A glutamate in a loop, just past a pair of helical arginines, is the most distinctive residue of this site on the target, a four helix bundle protein from unclassified Elusimicrobiota. The binder is a 117-residue nanobody, numbered sequentially rather than by an antibody scheme. All structures and binding effects here are computed predictions, not experimental findings.

Target sequence: METIKELHIFRESENISDSIWKDVLNWDLFCRDTIGKELVNSIDSVNASIAESHSHRSRHGRMHYLYTARGLLFKTLVLVEKASRRELSLVPEVRSAVERLLPHINEYIAQAERAPD

Starting nanobody: QVQLQESGGGLVQPGGSLRLSCAASGSTFIISRMGWYRQAPGKQRELVAAIFNNGITEYADSVKGRFTISRDNAKNTVYLQMNSLKPEDTAVYYCTAFIASLLERYWGQGTQVTVSS

In silico complex, binder last:
């Protein structure tokens, strides 16, 4: 079952992660090794947790990884704000894309919570 | 110590053009963001344009389409091409540089731009 690539929140998080990767590569070494590393790891983990949720057949298993993805997305938003305050360059839409992903993940979670096992 | 040397200010007629330059010296760190602020008498200093070391630009709405910022990373020099100048552009223009790895901002002494007939 190979429909994970058709899942909207998976594609959104993947696109955000690719954009952040390119931006962080342009930062000086200290910034890459500190906030850059955390930002890349956090958004990659959002994308990975969404994928892992999709592999589980039970609602309990799916919900665990979806809640994890949402928590990591909130961490990602905090790190994007820190990058902005530190005047590190990001593609202009990155902040808004992260913000838009949150309600999309919340809607997907709500649907999954209502679904039969 | 980072020092900023500005040039190119002066008196010009409405509709005219000026090119500002600012060279940064004394830095062994990447200058993450360079740009220009301006301050007219009795007003707060405001962003005019900024450019990151990766080429991403920011412009105040009041100057979009008329001003162009660019930088030469090898020379640590930023340029502001100001076209279609208006009396409202009259101000002291300050060069600025920000080093994100140090969280340090540097300012030039300012150069006067006067647009009058």
């Amino acid at each position: 079952m190979e429909t994970i690539k058709e899942l909207h929140i998976f594609r959104e998080s993947e696109n955000i992660s690719d954009s952040i990767w390119k931006d962080v590569l342009n930062w000086d070494l200290f910034c890459r090794d500190t906030i850059g590393k955390e930002l890349v790891n956090s958004i990659d983990s959002v994308n990975a947790s969404i994928a892992e949720s999709h592999s589980h057949r039970s609602r309990h298993g799916r919900m665990h990884y979806l809640y994890t993805a949402r928590g990591l997305l909130f961490k990602t938003l905090v790190l994007v704000e820190k990058a902005s305050r530190r005047e590190l360059s990001l593609v202009p839409e990155v902040r808004s894309a992260v913000e838009r992903l949150l309600p999309h993940i919340n809607e997907y979670i709500a649907q999954a919570e209502r679904a039969p096992d | 110590q980072v020092q900023l040397q500005e040039s190119g200010g002066g008196l010009v007629q409405p509709g005219g053009s000026l090119r500002l330059s600012c060279a940064a010296s004394g830095s062994t760190f990447i200058i993450s963001r360079m740009g220009w602020y301006r301050q007219a008498p009795g007003k707060q200093r405001e962003l005019v344009a900024a450019i990151f070391n990766n080429g991403i630009t920011e412009y105040a709405d009041s100057v979009k389409g008329r001003f162009t910022i660019s930088r030469d990373n090898a020379k640590n020099t930023v340029y502001l091409q100001m076209n279609s100048l208006k009396p409202e552009d009259t101000a002291v223009y300050y060069c600025t540089a920000f080093i994100a790895s140090l969280l340090e901002r540097y300012w030039g002494q300012g150069t006067q731009v006067t647009v009058s007939s």

Each mutant is made from the parent, the best nanobody so far. The first carries I30T in CDR1. The starting design has no reliable placement on the target, so the partners of its Ile30 are unknown. Once I30T is made, the predicted interaction stays about the same. The smaller, more polar threonine leaves the placement unresolved and is not kept.

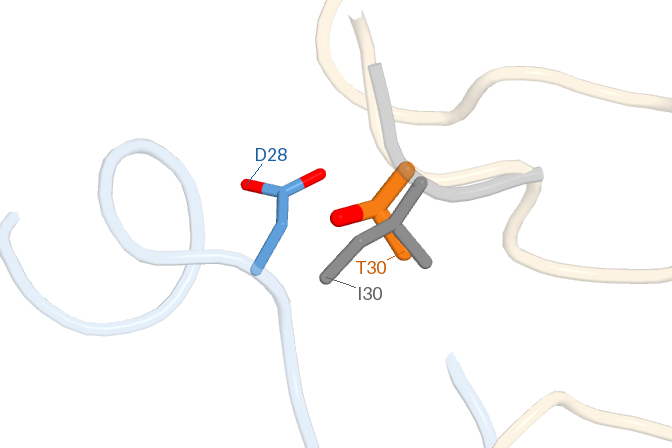
I30T with target Asp28; close-ups show the old side chain in gray, the new one in orange and target residues in blue. Dashes in these pictures mark polar contacts in a single prediction; the text follows the consensus of the predictions, so the two can differ.

R33Y/F98E replaces a CDR1 arginine and a CDR3 phenylalanine, neither with assignable contacts. If it goes ahead, the parent is expected to remain the better binder. The mutant is more negatively charged, but without a dependable complex the decline has no structural explanation.

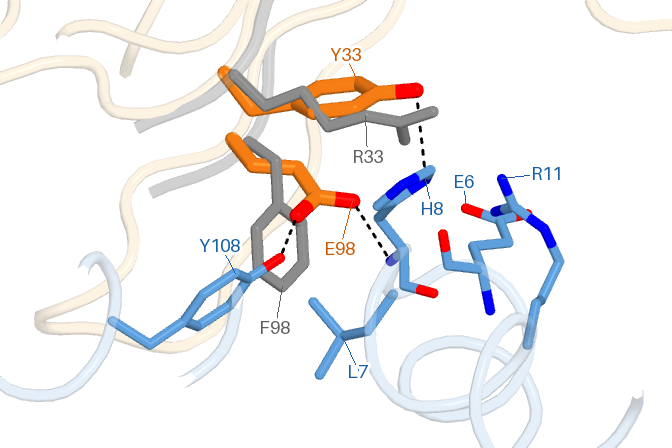
R33Y/F98E, with the parent overlaid on the mutant's pose, near target Glu6, Leu7, His8, Arg11 and Tyr108.

S32R/R105G adds an arginine to CDR1 and removes one from CDR3, again at positions with unknown partners. The pair appears detrimental to predicted binding. No clear binding mode emerges to show which mutation is responsible.

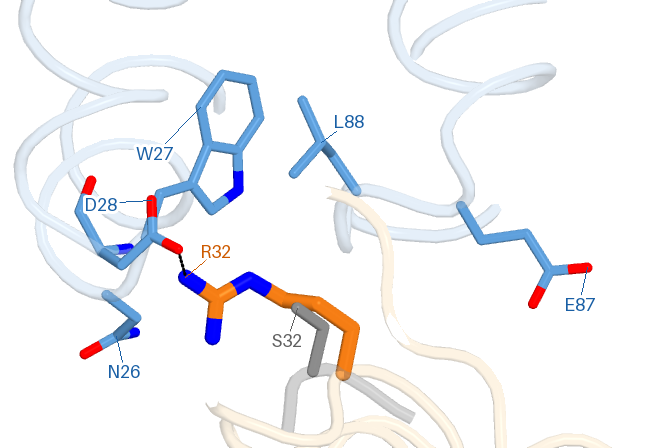
S32R with target Asn26, Trp27, Asp28, Glu87 and Leu88.

A100S adds a hydroxyl to a CDR3 alanine whose contacts are undefined. Once it is made, the modelled interaction is greatly strengthened, and this mutant becomes the parent. The nanobody now docks in a definite position, with its Ser100 hydrogen bonding to the backbone of target Arg86 and Glu87 and resting against Leu88. A small hydroxyl side chain probably anchors CDR3 by pairing with backbone groups that alanine's methyl cannot satisfy.

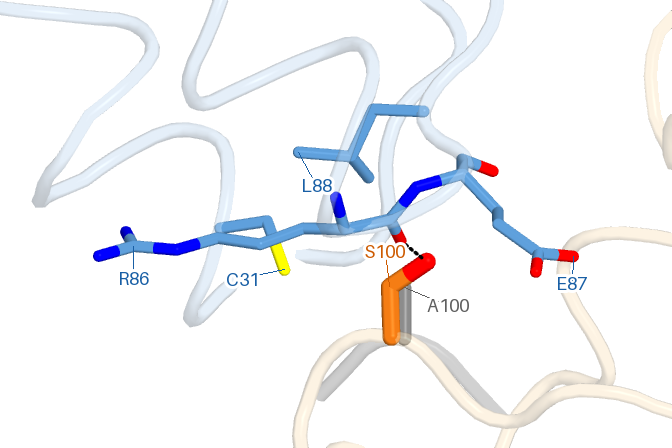
A100S with target Cys31, Arg86, Glu87 and Leu88.

F98L/S100T alters that serine along with binder Phe98, which lies against target Arg86 and Glu87. If both mutations go ahead, the parent is predicted to be much the better binder. The defined docking is lost. Threonine's extra methyl may crowd the target backbone, or leucine may be a poor substitute for the flat ring.

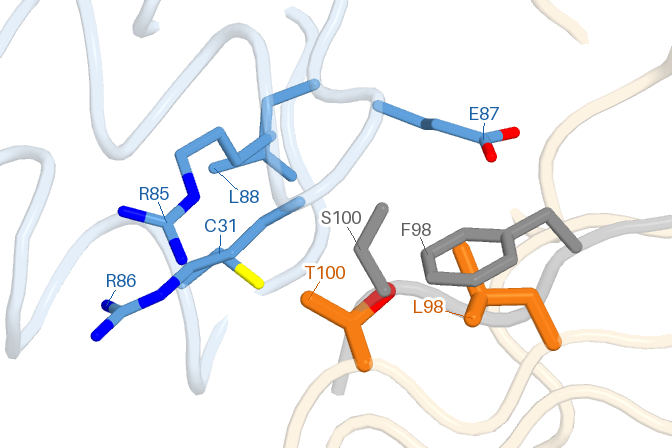
F98L/S100T with target Cys31 and Arg85 through Leu88.

I56R/L103I changes CDR2 Ile56, which grazes target Asp23, Ser89, Leu90 and Val91, and CDR3 Leu103, which rests on target Arg86. The pair appears beneficial to predicted binding and is carried forward. Binder Arg56 hydrogen bonds to target Ser89 and the Leu90 backbone, while Ile103 keeps leucine's contact. Arginine's reach and donor groups plausibly explain the gain, though neither mutation is tested alone. The gain comes despite lost contacts between binder Phe52 and target Glu87, binder Asn53 and the target Asn26 backbone, and binder Ser100 and the target Glu87 backbone.

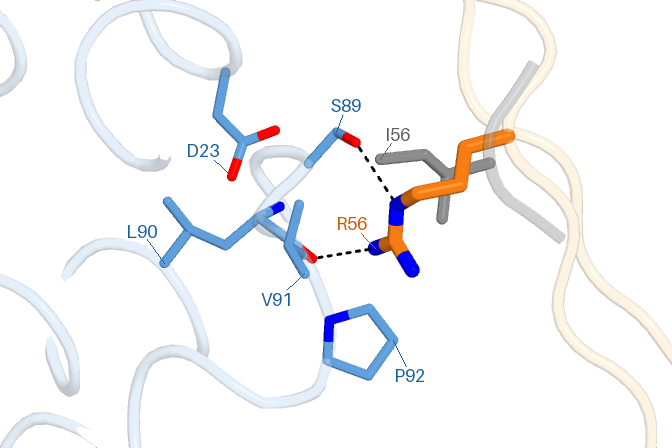
I56R with target Asp23 and Ser89 through Pro92.

R33Y/R56K replaces that hydrogen-bonding Arg56 and binder Arg33, which lies against target Glu87 and forms a salt bridge with it. Once these mutations are made, the computed interaction is severely undermined. The nanobody can no longer be placed reliably. Tyrosine lacks the charge for a salt bridge, and lysine lacks arginine's spread of donors, so either could contribute.

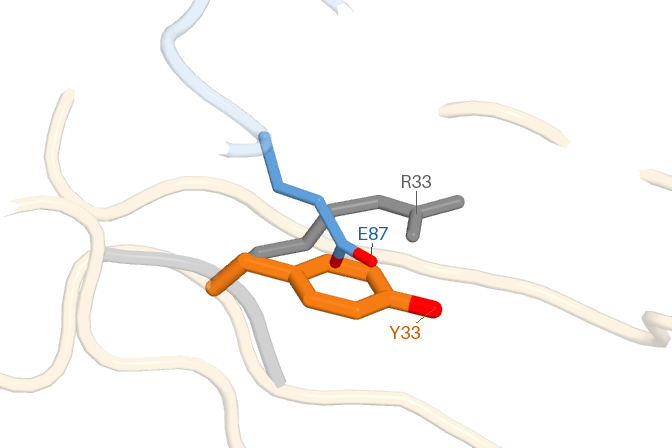
R33Y, overlaid on the parent's pose, with target Glu87.

F98D/S100E puts acids in place of binder Phe98, which covers target Arg86 and Glu87, and binder Ser100, which bonds to the target Arg86 backbone and touches Leu88. If this goes ahead, the parent is expected to bind far better. No dependable complex results, perhaps because target Glu87 repels the carboxylates and neither can donate serine's hydrogen bond.

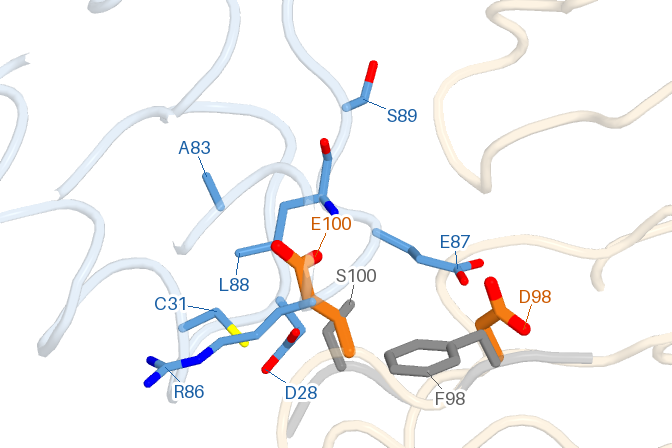
F98D/S100E, overlaid on the parent's pose, with target residues including Asp28, Arg86, Glu87 and Leu88.

R33N changes only the CDR1 arginine paired with target Glu87. It appears highly detrimental to predicted binding. The docking becomes uncertain, which suggests that a short, neutral amide cannot stand in for arginine's reach and positive charge.

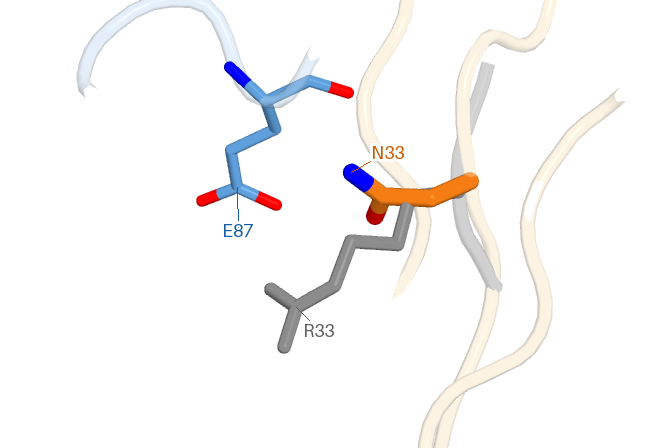
R33N, overlaid on the parent's pose, with target Glu87.

S32H/R105H replaces binder Ser32, which only brushes target Asp28 and Glu87, and binder Arg105, another salt-bridge partner of Glu87. Once both are made, the modelled interaction is sharply weakened. No clear binding mode remains. Histidine, mostly uncharged at neutral pH, probably cannot sustain the salt bridge, and its ring may also fit poorly at position 32.

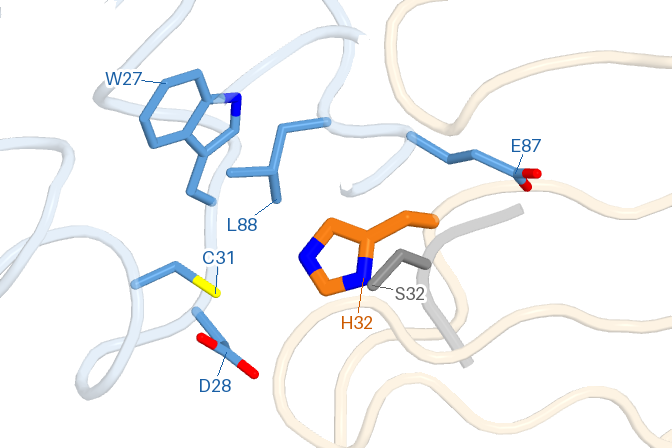
S32H with target Trp27, Asp28, Cys31, Glu87 and Leu88.

S32R/S100T changes the same lightly engaged Ser32 together with Ser100, the binder's link to the target Arg86 backbone. If it goes ahead, the parent is predicted to be the better binder by a wide margin. The mutant's placement is unresolved. S100T has now featured in two large losses, consistent with a tight space, although it is not isolated in either.

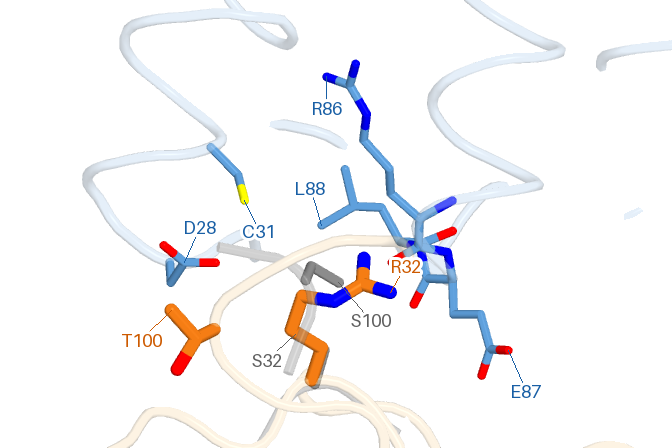
S32R/S100T, overlaid on the parent's pose, with target Asp28, Cys31 and Arg86 through Leu88.

R33T/N53L exchanges the binder's salt-bridging Arg33 and its CDR2 Asn53, which skims target Asn26. The pair appears strongly detrimental to computed binding. Binder Thr33 still touches target Glu87 and hydrogen bonds to it, while Leu53 is as marginal as the asparagine was. A neutral hydrogen bond thus seems an inadequate replacement for the charge pair, in line with R33N.

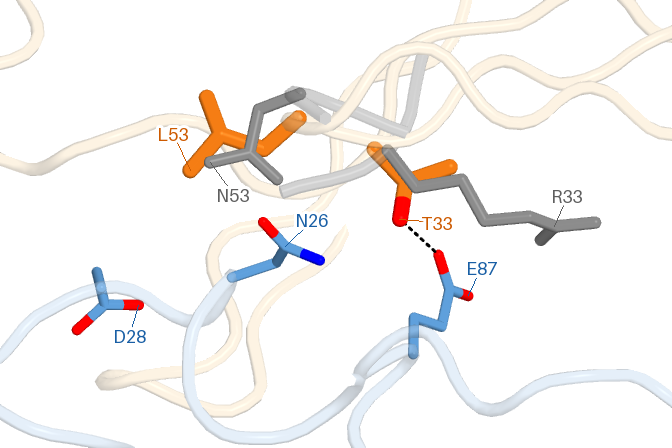
R33T/N53L with target Asn26, Asp28 and Glu87.

F98Y/I103D alters binder Phe98 and Ile103, which both lean on target Arg86, with the ring also reaching Glu87. Once it is made, the predicted interaction is undermined. Tyr98 keeps only the Glu87 contact, Asp103 finds no steady partner, and binder Arg56 loses its bond to target Ser89. CDR1 gains contacts, as Phe29 meets target Asp28, the Ile30 backbone bonds to that aspartate, and Ser32 bonds to the target Glu87 backbone. These apparently do not repay the losses, notably the nonpolar packing on Arg86.

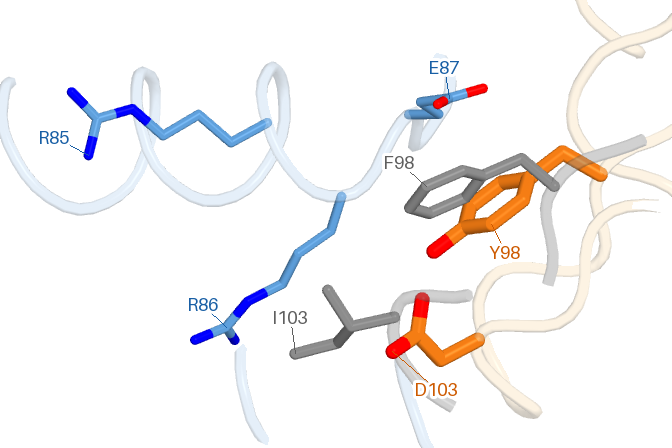
F98Y/I103D with target Arg85, Arg86 and Glu87.

I30T/N54E changes binder Ile30, which sits against target Asp28, and CDR2 Asn54, which touches target Asn26 and hydrogen bonds to Ser89. If it goes ahead, the parent is expected to be outperformed, so both mutations are kept. Thr30 and Glu54 make the same contacts as their predecessors, leaving the gain unexplained. Threonine may suit a charged neighbor better, or glutamate may accept a stronger hydrogen bond.

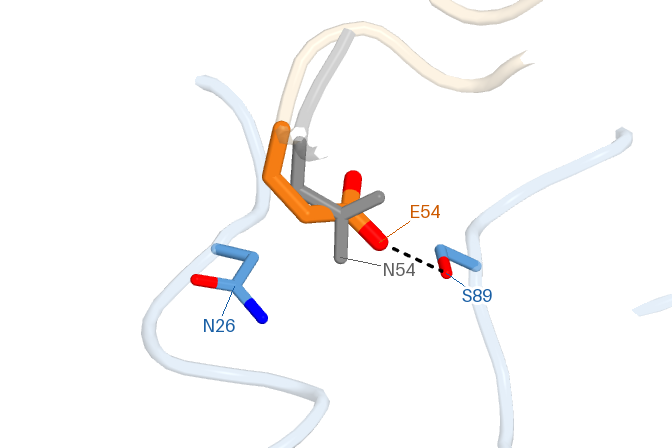
N54E with target Asn26 and Ser89.

T30L/S101N replaces the new threonine beside target Asp28 and CDR3 Ser101, which rests on target Phe30. The pair appears very detrimental to modelled binding. Binder Asn101 still meets Phe30, but Leu30 has no stable contact and the nanobody shifts. Its Phe52 parts from target Leu88, and its Ser100 stops packing against target Arg86. Either larger side chain might force the shift.

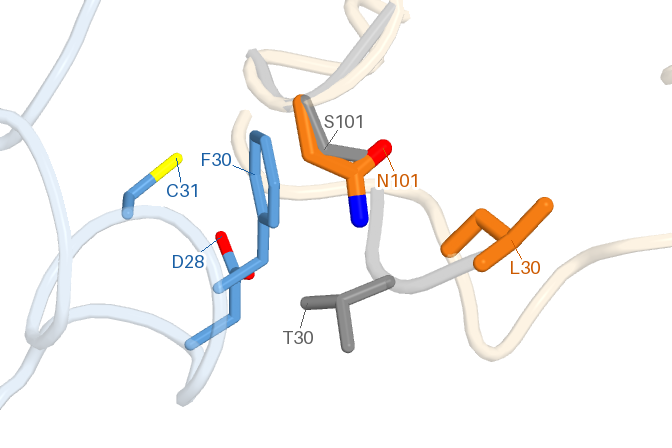
T30L/S101N with target Asp28, Phe30 and Cys31.

S32A/S100D changes binder Ser32, in glancing contact with target Asp28 and Glu87, and binder Ser100, which bonds to the target Arg86 backbone and nestles against Arg86 and Leu88. Once it is made, the predicted interaction is greatly weakened. The docking is no longer defined, plausibly because aspartate removes a donor and brings negative charge near Glu87, though the alanine may contribute.

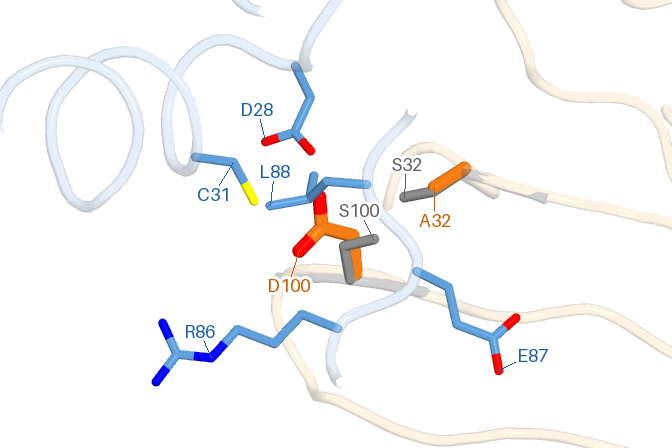
S32A/S100D, overlaid on the parent's pose, with target Asp28, Cys31 and Arg86 through Leu88.

F52Y/R56L alters CDR2 Phe52, which lies on target Leu88 and Ser89, and binder Arg56, which bonds to target Ser89 and the Leu90 backbone. If it goes ahead, the parent is predicted to remain the better binder. Tyr52 preserves the ring's contacts, but Leu56 merely grazes target Ser89, Leu90 and Val91. Binder Thr30 and Ser100 also lose their packing against target Asp28 and Arg86, respectively. Arginine's missing hydrogen bonds are a likely cause, although F52Y cannot be excluded.

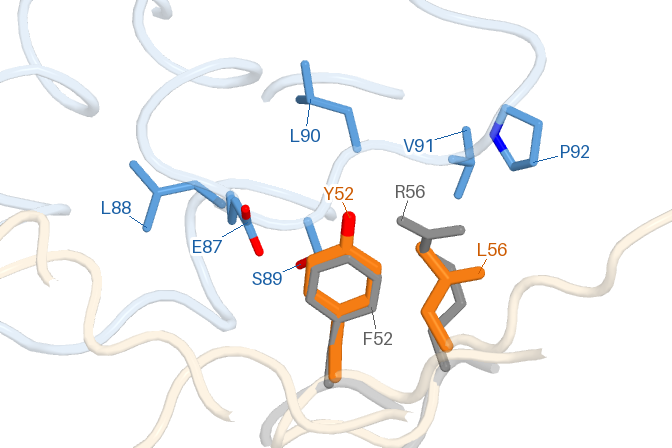
F52Y/R56L with target Glu87 through Pro92.

The best design overall is I30T/N54E/I56R/A100S/L103I, which has a confidently modelled interface and is predicted to bind far better than the start.

Final nanobody: QVQLQESGGGLVQPGGSLRLSCAASGSTFTISRMGWYRQAPGKQRELVAAIFNEGRTEYADSVKGRFTISRDNAKNTVYLQMNSLKPEDTAVYYCTAFISSLIERYWGQGTQVTVSS

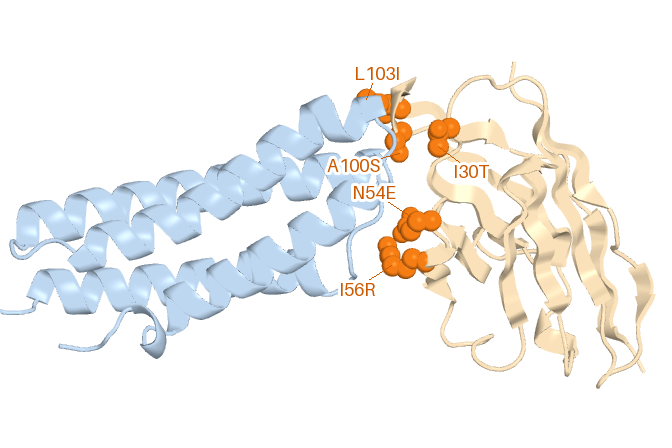
The final complex, with the target in pale blue, the binder in pale orange and side chains that differ from the start as orange spheres.

The predictions favor a binder built around the target stretch from Arg86 to Leu90. Target Glu87 calls for long, positive side chains at binder positions 33 and 105, with the most direct evidence for Arg33. Binder position 100 favors serine, a small donor that reaches the target backbone, while Phe98 and Ile103 supply nonpolar packing against target Arg86. In CDR2, the favored set is an aromatic ring at 52 against target Leu88, glutamate at 54 bonding to target Ser89, and arginine at 56 bonding to Ser89 and the Leu90 backbone. The binder's small, polar Thr30 and Ser101 meet target Asp28 and Phe30.

The predictions disfavor neutral replacements for the salt-bridging arginines, acids at binder positions 98, 100 or 103, added bulk at 100 or 101, and replacement of Ser32, Arg56 or Phe98. Apart from the one for Arg33, these cautions rest on paired mutations and are less certain for any single position.